# Antibody recognition of a Knr4/Smi1-like protein

The target was a Knr4/Smi1-like domain-containing protein from Bacillales, and the binder was an antibody Fv.

Target sequence: MNVNWIMSKPLRDEKEVSRFENMLGIVLPEDYKVCVDYNNAGRPRPNVFDTAHRKELVAKALLSFDQSHVENIWTTYENLKNQLPKLIVPFMSDQFGNYICFDYRTSNEITVVLWDHELSHQNITEGIIYIANSFSEFVEGLYELN

Starting design: VH: QVQLQESGPGLVKPSETLSLTCTVSGFSSDFPLIHWVRQAPGKGLEWLGVILIGGKTKYNTPFTSRLTISVDTSKNQFSLKLSSVTAADTAVYYCARRDYSALDHWGQGTLVTVSS VL: EIVLTQSPDFQSVTPKEKVTITCRASQSVSNFLHWYQQKPDQSPKLLIKHASTLASGIPSRFSGSGSGTDFTLTINSLEAEDAATYYCQQSDDYPLTFGQGTKLEIK

The site combined a helix bearing K15, R19 and N22, the following loop from G25 to V27, and nearby side chains including W74, Y77, L87 and Y104. The light chain mainly faced the polar part of the helix, while the heavy chain covered the loop and its more hydrophobic surroundings. Numbering is sequential along each chain, with antibody residues marked heavy or light.

All structures and binding effects described here were predicted computationally rather than measured. Each variant was made from, and compared with, the best design up to that point, called the working design.

## 1. Heavy L to M at position 52

Swapping L to M at heavy position 52, in CDR-H2, gave a far poorer predicted binder. The leucine had rested against target G25, whereas the variant could not be placed reliably. Glycine leaves the backbone exposed, and a compact, branched leucine may have covered it better than a flexible methionine. Leucine stayed.

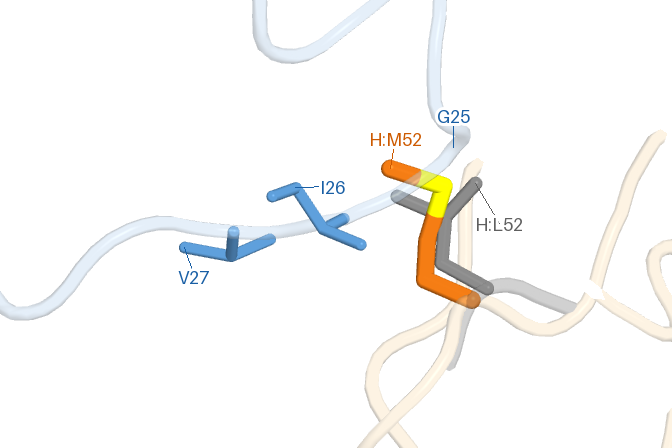
Heavy L to M at position 52, with the old side chain in gray, the new one in orange and target G25, I26 and V27 in blue. In every panel, a dashed line is a polar contact in that particular model; only those that persist from model to model count as bonds in the text.

## 2. Light Y to Q at position 94

With Y to Q at light position 94, in CDR-L3, the antibody was much less likely to bind, by the model. The tyrosine had lain against target N22, and no dependable complex emerged without it. Glutamine can hydrogen-bond to asparagine, but probably could not replace the broad, flat ring. The swap was dropped.

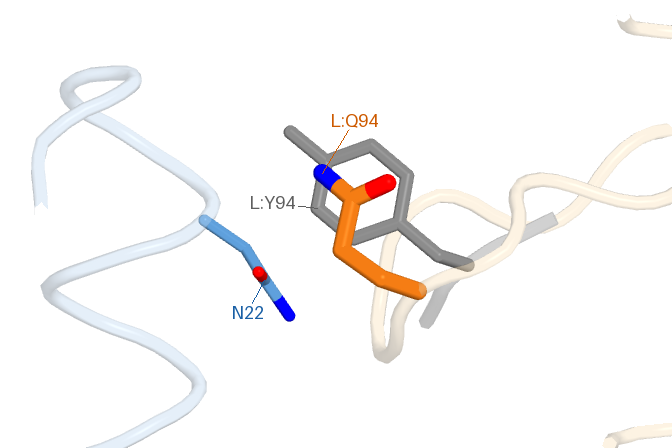
Light Y to Q at position 94, beside target N22.

## 3. Light D to S at position 92

After D to S at light position 92, also in CDR-L3, the modelled interface improved, and the variant became the working design. The aspartate had formed salt bridges with target K15 and R19 and a backbone hydrogen bond to N22. Serine gave these up but stayed against R19 and hydrogen-bonded to it.

Elsewhere, light Q27 gained a hydrogen bond to target K15, the light S28 backbone bonded to target R19, and heavy F31 met target Y77. The small, neutral serine may have let CDR-L1 share the basic side chains, outweighing the lost charge pairing.

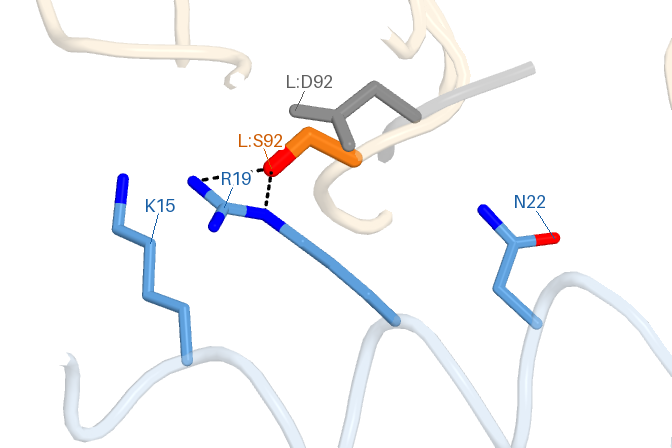
Light D to S at position 92, with target K15, R19 and N22.

## 4. Heavy S to W at position 29

The swap of S to W at heavy position 29, in CDR-H1, left predicted binding about the same. Serine had only grazed target K86, while tryptophan lay against it. Added contact with a flexible lysine at the rim was apparently worth little, and serine was retained.

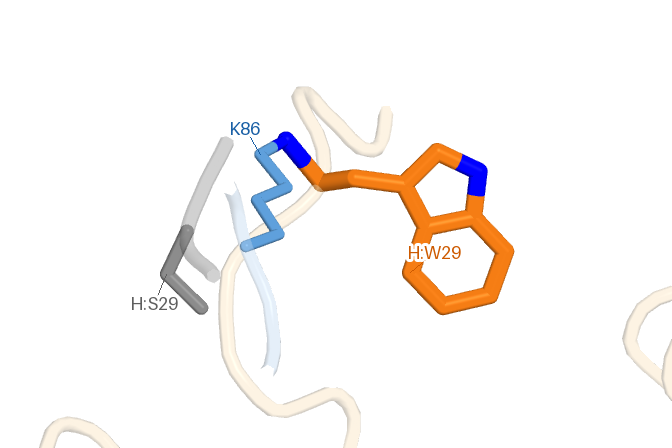
Heavy S to W at position 29 near target K86, with the old binder laid onto the new pose.

## 5. Heavy Y to S at position 100

Changing Y to S at heavy position 100, in CDR-H3, produced a comparable predicted binder and was not adopted. In the working design, tyrosine had contacted target L24 and Y77; serine merely brushed M23. The ring therefore seemed to contribute less than its contacts suggested.

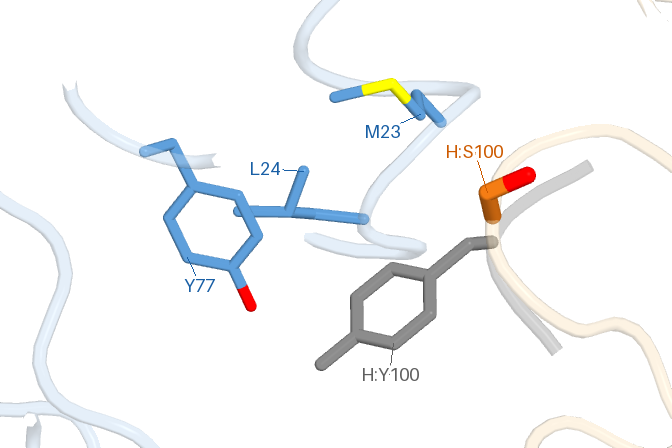
Heavy Y to S at position 100, with target M23, L24 and Y77.

## 6. Heavy Y to R at position 100

Swapping Y to R at heavy position 100 made no clear difference to predicted binding. Arginine kept the contact with target Y77, traded L24 for M23 and formed a salt bridge with E78. It also brought its positive charge near target K81, so repulsion may have offset the attraction. Tyrosine stayed.

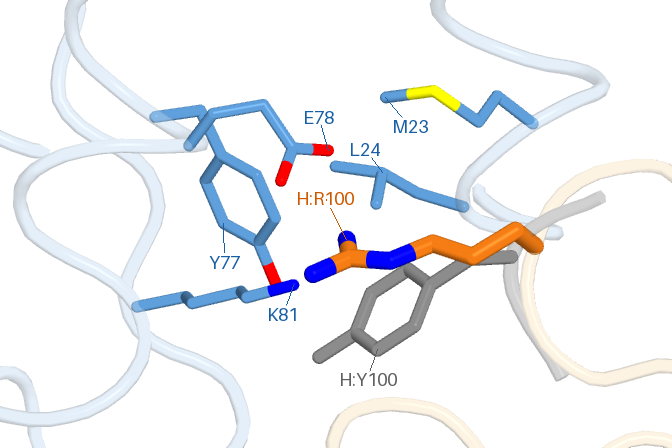
Heavy Y to R at position 100, among target M23, L24, Y77, E78 and K81.

## 7. Heavy F to I at position 31 and light S to E at position 30

Together, F to I at heavy position 31 and S to E at light position 30 were predicted to diminish binding sharply, and neither was kept. In CDR-H1, the phenylalanine had nestled among target L24, I26, Y77, L87 and V89; in CDR-L1, the serine had just reached target R19. The variant's placement was too uncertain to assign contacts. Isoleucine may have underfilled the hydrophobic patch, but its effect could not be separated from the glutamate's.

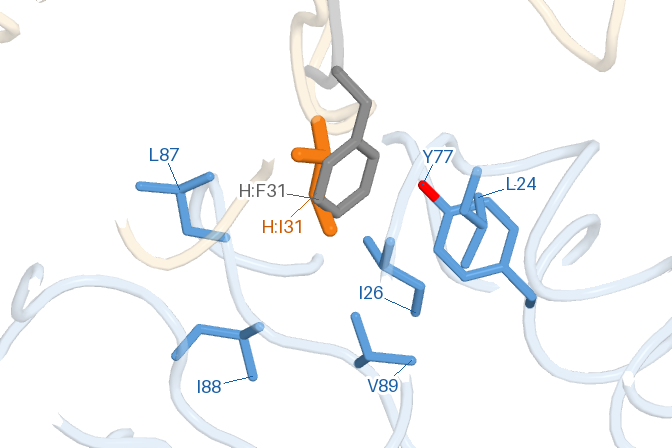
Heavy F to I at position 31, with target L24, I26, Y77, L87, I88 and V89.

## 8. Heavy I to N at position 53

With I to N at heavy position 53, in CDR-H2, the modelled interface deteriorated severely. Isoleucine had made a backbone-to-backbone hydrogen bond with target G25 while its side chain sat against I26, L87 and Y104. The variant had no reliable binding geometry and was discarded. Burying a polar amide among these hydrophobic groups probably cost too much.

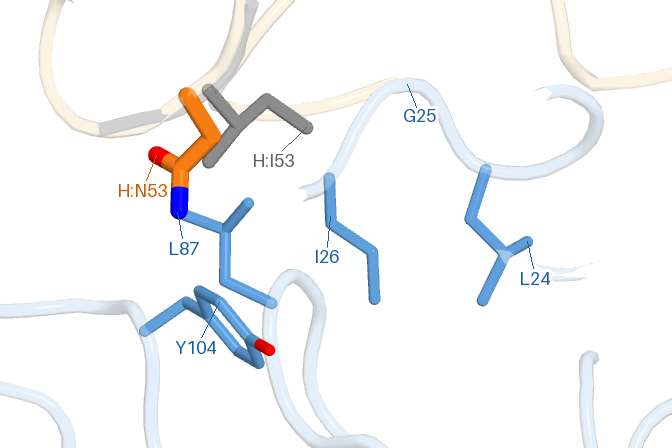
Heavy I to N at position 53, with target L24, G25, I26, L87 and Y104.

## 9. Light V to S at position 29 and F to L at position 32

Pairing V to S at light position 29 with F to L at light position 32, both in CDR-L1, yielded a much poorer predicted binder. Valine had skimmed target R19, and phenylalanine had leaned on R19 and W74. No trustworthy complex was obtained, and both residues were restored. Loss of the ring, loss of valine's support for the loop, or both could have been responsible.

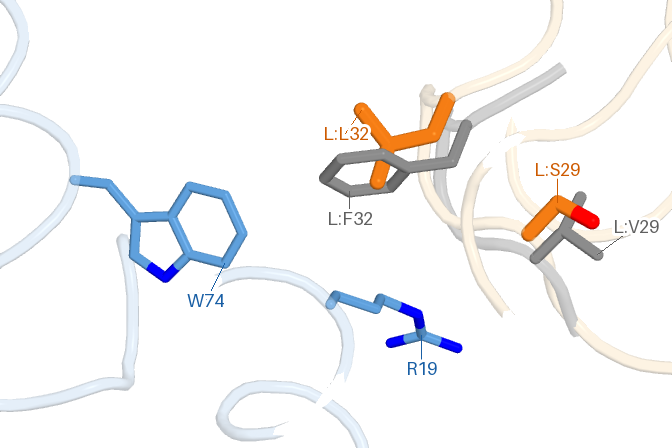
Light F to L at position 32 and V to S at position 29, with target R19 and W74.

## 10. Heavy G to L at position 54 and light L to F at position 96

The combination of G to L at heavy position 54 and L to F at light position 96 was predicted to boost binding, and both entered the working design. Neither original residue had touched the target consistently. The new CDR-H2 leucine reached target Y104 and I110, while the CDR-L3 phenylalanine made glancing contact with N22.

Light F32 also gained contact with target M23, and heavy F31 lost target Y77. Wider hydrophobic coverage or a subtle reseating of the loops might explain the gain, but neither swap could be credited alone.

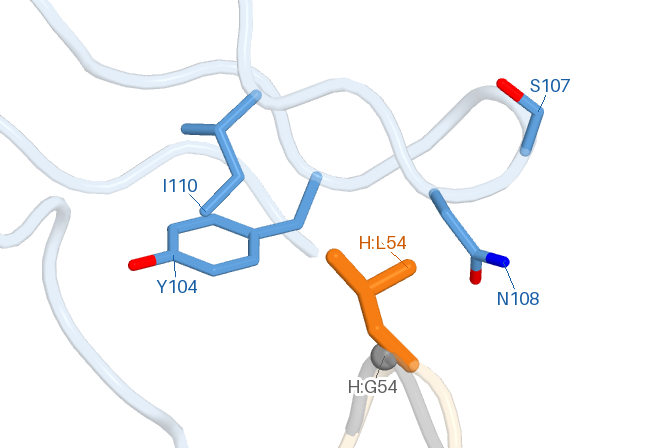
Heavy G to L at position 54, with target Y104, S107, N108 and I110.

## 11. Heavy S to T at position 29

After S to T at heavy position 29, predicted binding was essentially unchanged. Threonine, like serine, only grazed target K86, so its extra methyl group apparently added nothing useful. As with tryptophan, this rim position seemed indifferent to size, and serine remained.

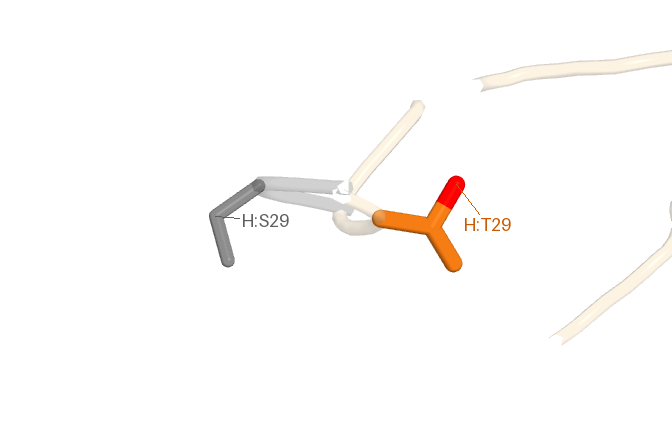
Heavy S to T at position 29, with the old binder laid onto the new pose and no target residue close enough to draw.

## 12. Heavy Y to I at position 100 and light S to Q at position 92

A variant carrying Y to I at heavy position 100 and S to Q at light position 92 was far less likely to bind, by the model, and was set aside. In the working design, tyrosine had contacted target M23, L24, Y77 and K81. Serine had lain against and hydrogen-bonded to target R19, with a backbone bond to N22.

The variant could not be positioned with confidence. Earlier tolerance at heavy position 100 cast suspicion on the longer glutamine, although isoleucine's branching near the backbone might also have disturbed CDR-H3.

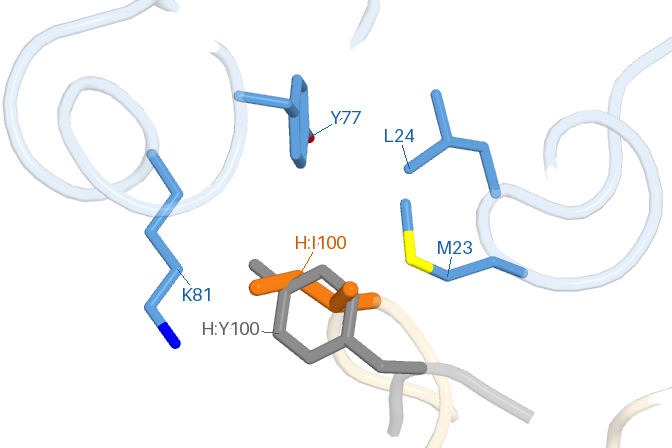
Heavy Y to I at position 100, with target M23, L24, Y77 and K81.

## 13. Light F to E at position 32

Swapping F to E at light position 32 was predicted to diminish binding. Phenylalanine had touched target R19, M23 and W74, whereas glutamate held no lasting contact, even with the oppositely charged R19. This surface appeared to favor a ring that could lie against arginine and tryptophan over a strongly hydrated carboxylate. Phenylalanine was kept.

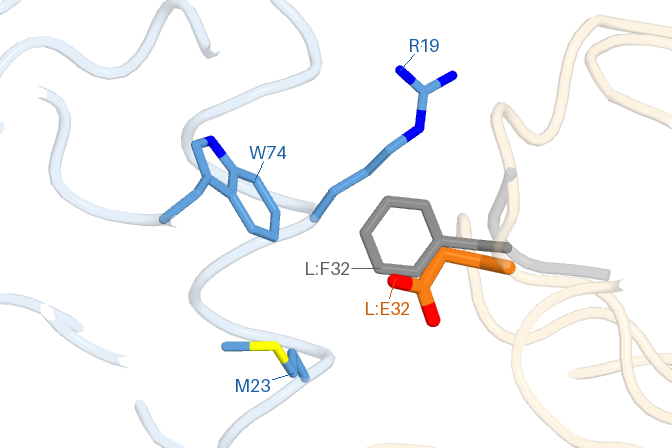
Light F to E at position 32, with target R19, M23 and W74.

## 14. Heavy R to Q at position 98

The swap of R to Q at heavy position 98, in CDR-H3, gave a better predicted binder, which became the working design. Arginine had hydrogen-bonded to the backbone of target N22; glutamine bonded to the backbones of both N22 and M23. Its shorter, neutral side chain may have fitted the end of the helix more closely.

Nearby, heavy I53 settled against target G25, while heavy Y100 lost contact with target L24 and light F32 with target M23.

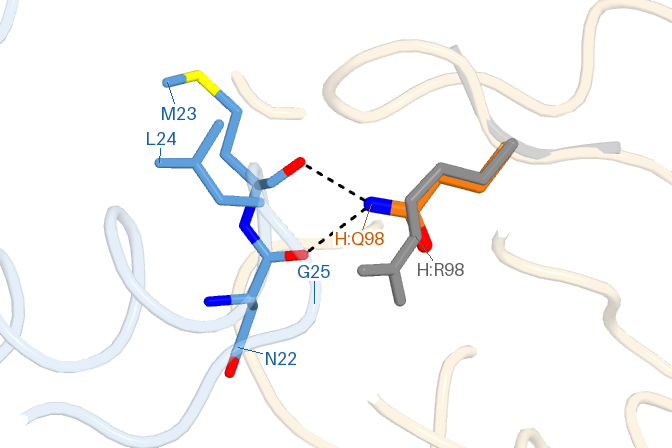
Heavy R to Q at position 98, with target N22, M23, L24 and G25.

## 15. Heavy I to V at position 53 and L to G at position 54

Combining I to V at heavy position 53 with L to G at heavy position 54 left predicted binding roughly level, so the working design stood. Valine preserved the backbone hydrogen bond to target G25 and the contacts with G25, I26, L87 and Y104. Glycine gave up the leucine's contacts with target Y104 and I110. A smaller hydrophobic residue thus seemed adequate at heavy 53, and heavy L54 looked dispensable, unless valine had compensated for its loss.

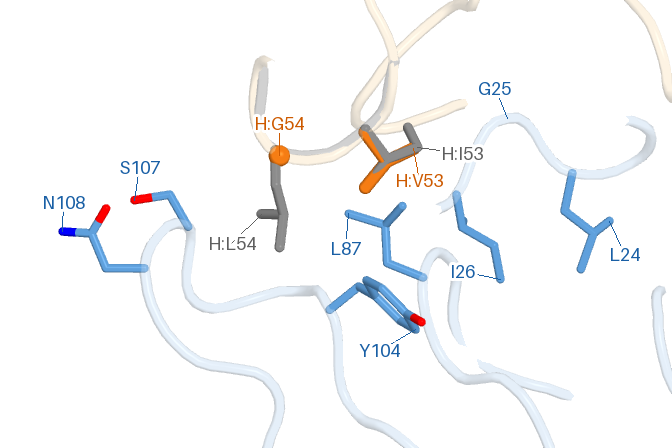
Heavy I to V at position 53 and L to G at position 54, with target L24, G25, I26, L87, Y104, S107 and N108.

## 16. Heavy L to I at position 33 and light F to L at position 32

When L to I at heavy position 33, in CDR-H1, accompanied F to L at light position 32, the modelled interface deteriorated. Isoleucine maintained the contact with target G25, although heavy I53 no longer rested against that glycine. The light-chain leucine still reached target R19 but lost W74. The missing aromatic contact was a plausible cause, consistent with the other swaps there, but the heavy-chain change could have contributed. Neither was carried forward.

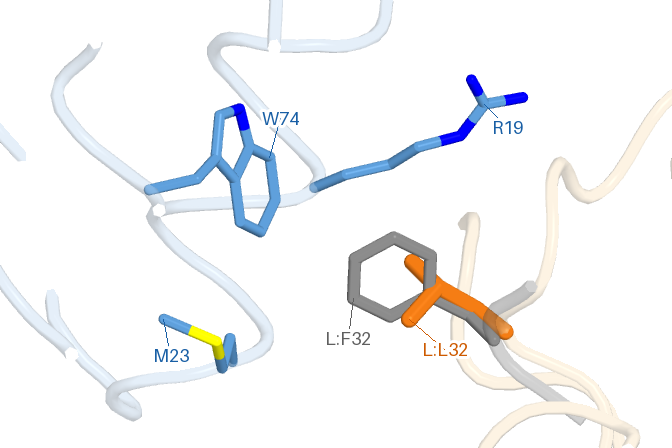
Light F to L at position 32, with target R19, M23 and W74.

## 17. Heavy S to V at position 28

Changing S to V at heavy position 28, in CDR-H1, had no appreciable effect on predicted binding. Neither residue engaged the target steadily, so the added hydrophobic surface presumably had no partner. Serine was retained.

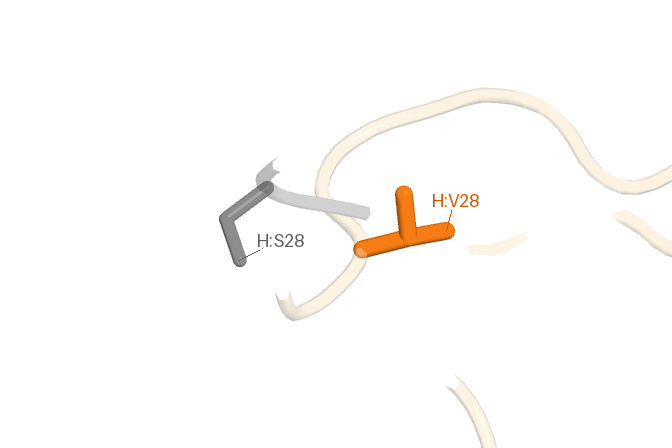
Heavy S to V at position 28, with the old binder laid onto the new pose and no target residue near enough to draw.

## The resulting design and the target's preferences

The best design overall was variant 14, a far better predicted binder than the start, with a confidently modelled interface. Its heavy chain carried G to L at position 54 and R to Q at position 98, and its light chain carried D to S at position 92 and L to F at position 96.

Final design: VH: QVQLQESGPGLVKPSETLSLTCTVSGFSSDFPLIHWVRQAPGKGLEWLGVILILGKTKYNTPFTSRLTISVDTSKNQFSLKLSSVTAADTAVYYCARQDYSALDHWGQGTLVTVSS VL: EIVLTQSPDFQSVTPKEKVTITCRASQSVSNFLHWYQQKPDQSPKLLIKHASTLASGIPSRFSGSGSGTDFTLTINSLEAEDAATYYCQQSSDYPFTFGQGTKLEIK

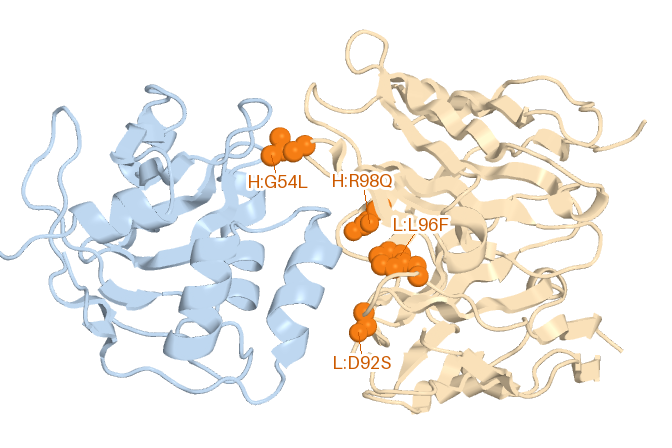
The whole final complex, with the target in pale blue, the binder in pale orange and side chains that differ from the start as orange spheres.

On the heavy chain, the predictions favored hydrophobic cover around the target's G25 loop: leucine at position 52, isoleucine or valine at 53, and probably phenylalanine at 31. Glutamine at heavy 98 suited the backbone of target N22 and M23. On the light chain, they favored aromatic rings at position 32, against target R19 and W74, and at 94, against N22, along with a small, neutral serine at 92. Heavy L54 and light F96 helped as a pair, although the leucine appeared optional.

Heavy positions 28 and 29 offered no predicted gain, and heavy 100 tolerated serine or arginine. The predictions argued against methionine at heavy 52, a polar amide at heavy 53, removal of the rings at light 32 or 94, and the pairing of heavy I100 with light Q92. They also gave no support to adding acidic residues simply because target R19 was close: that arginine was better served, in the models, by an aromatic face and neutral hydrogen-bond partners.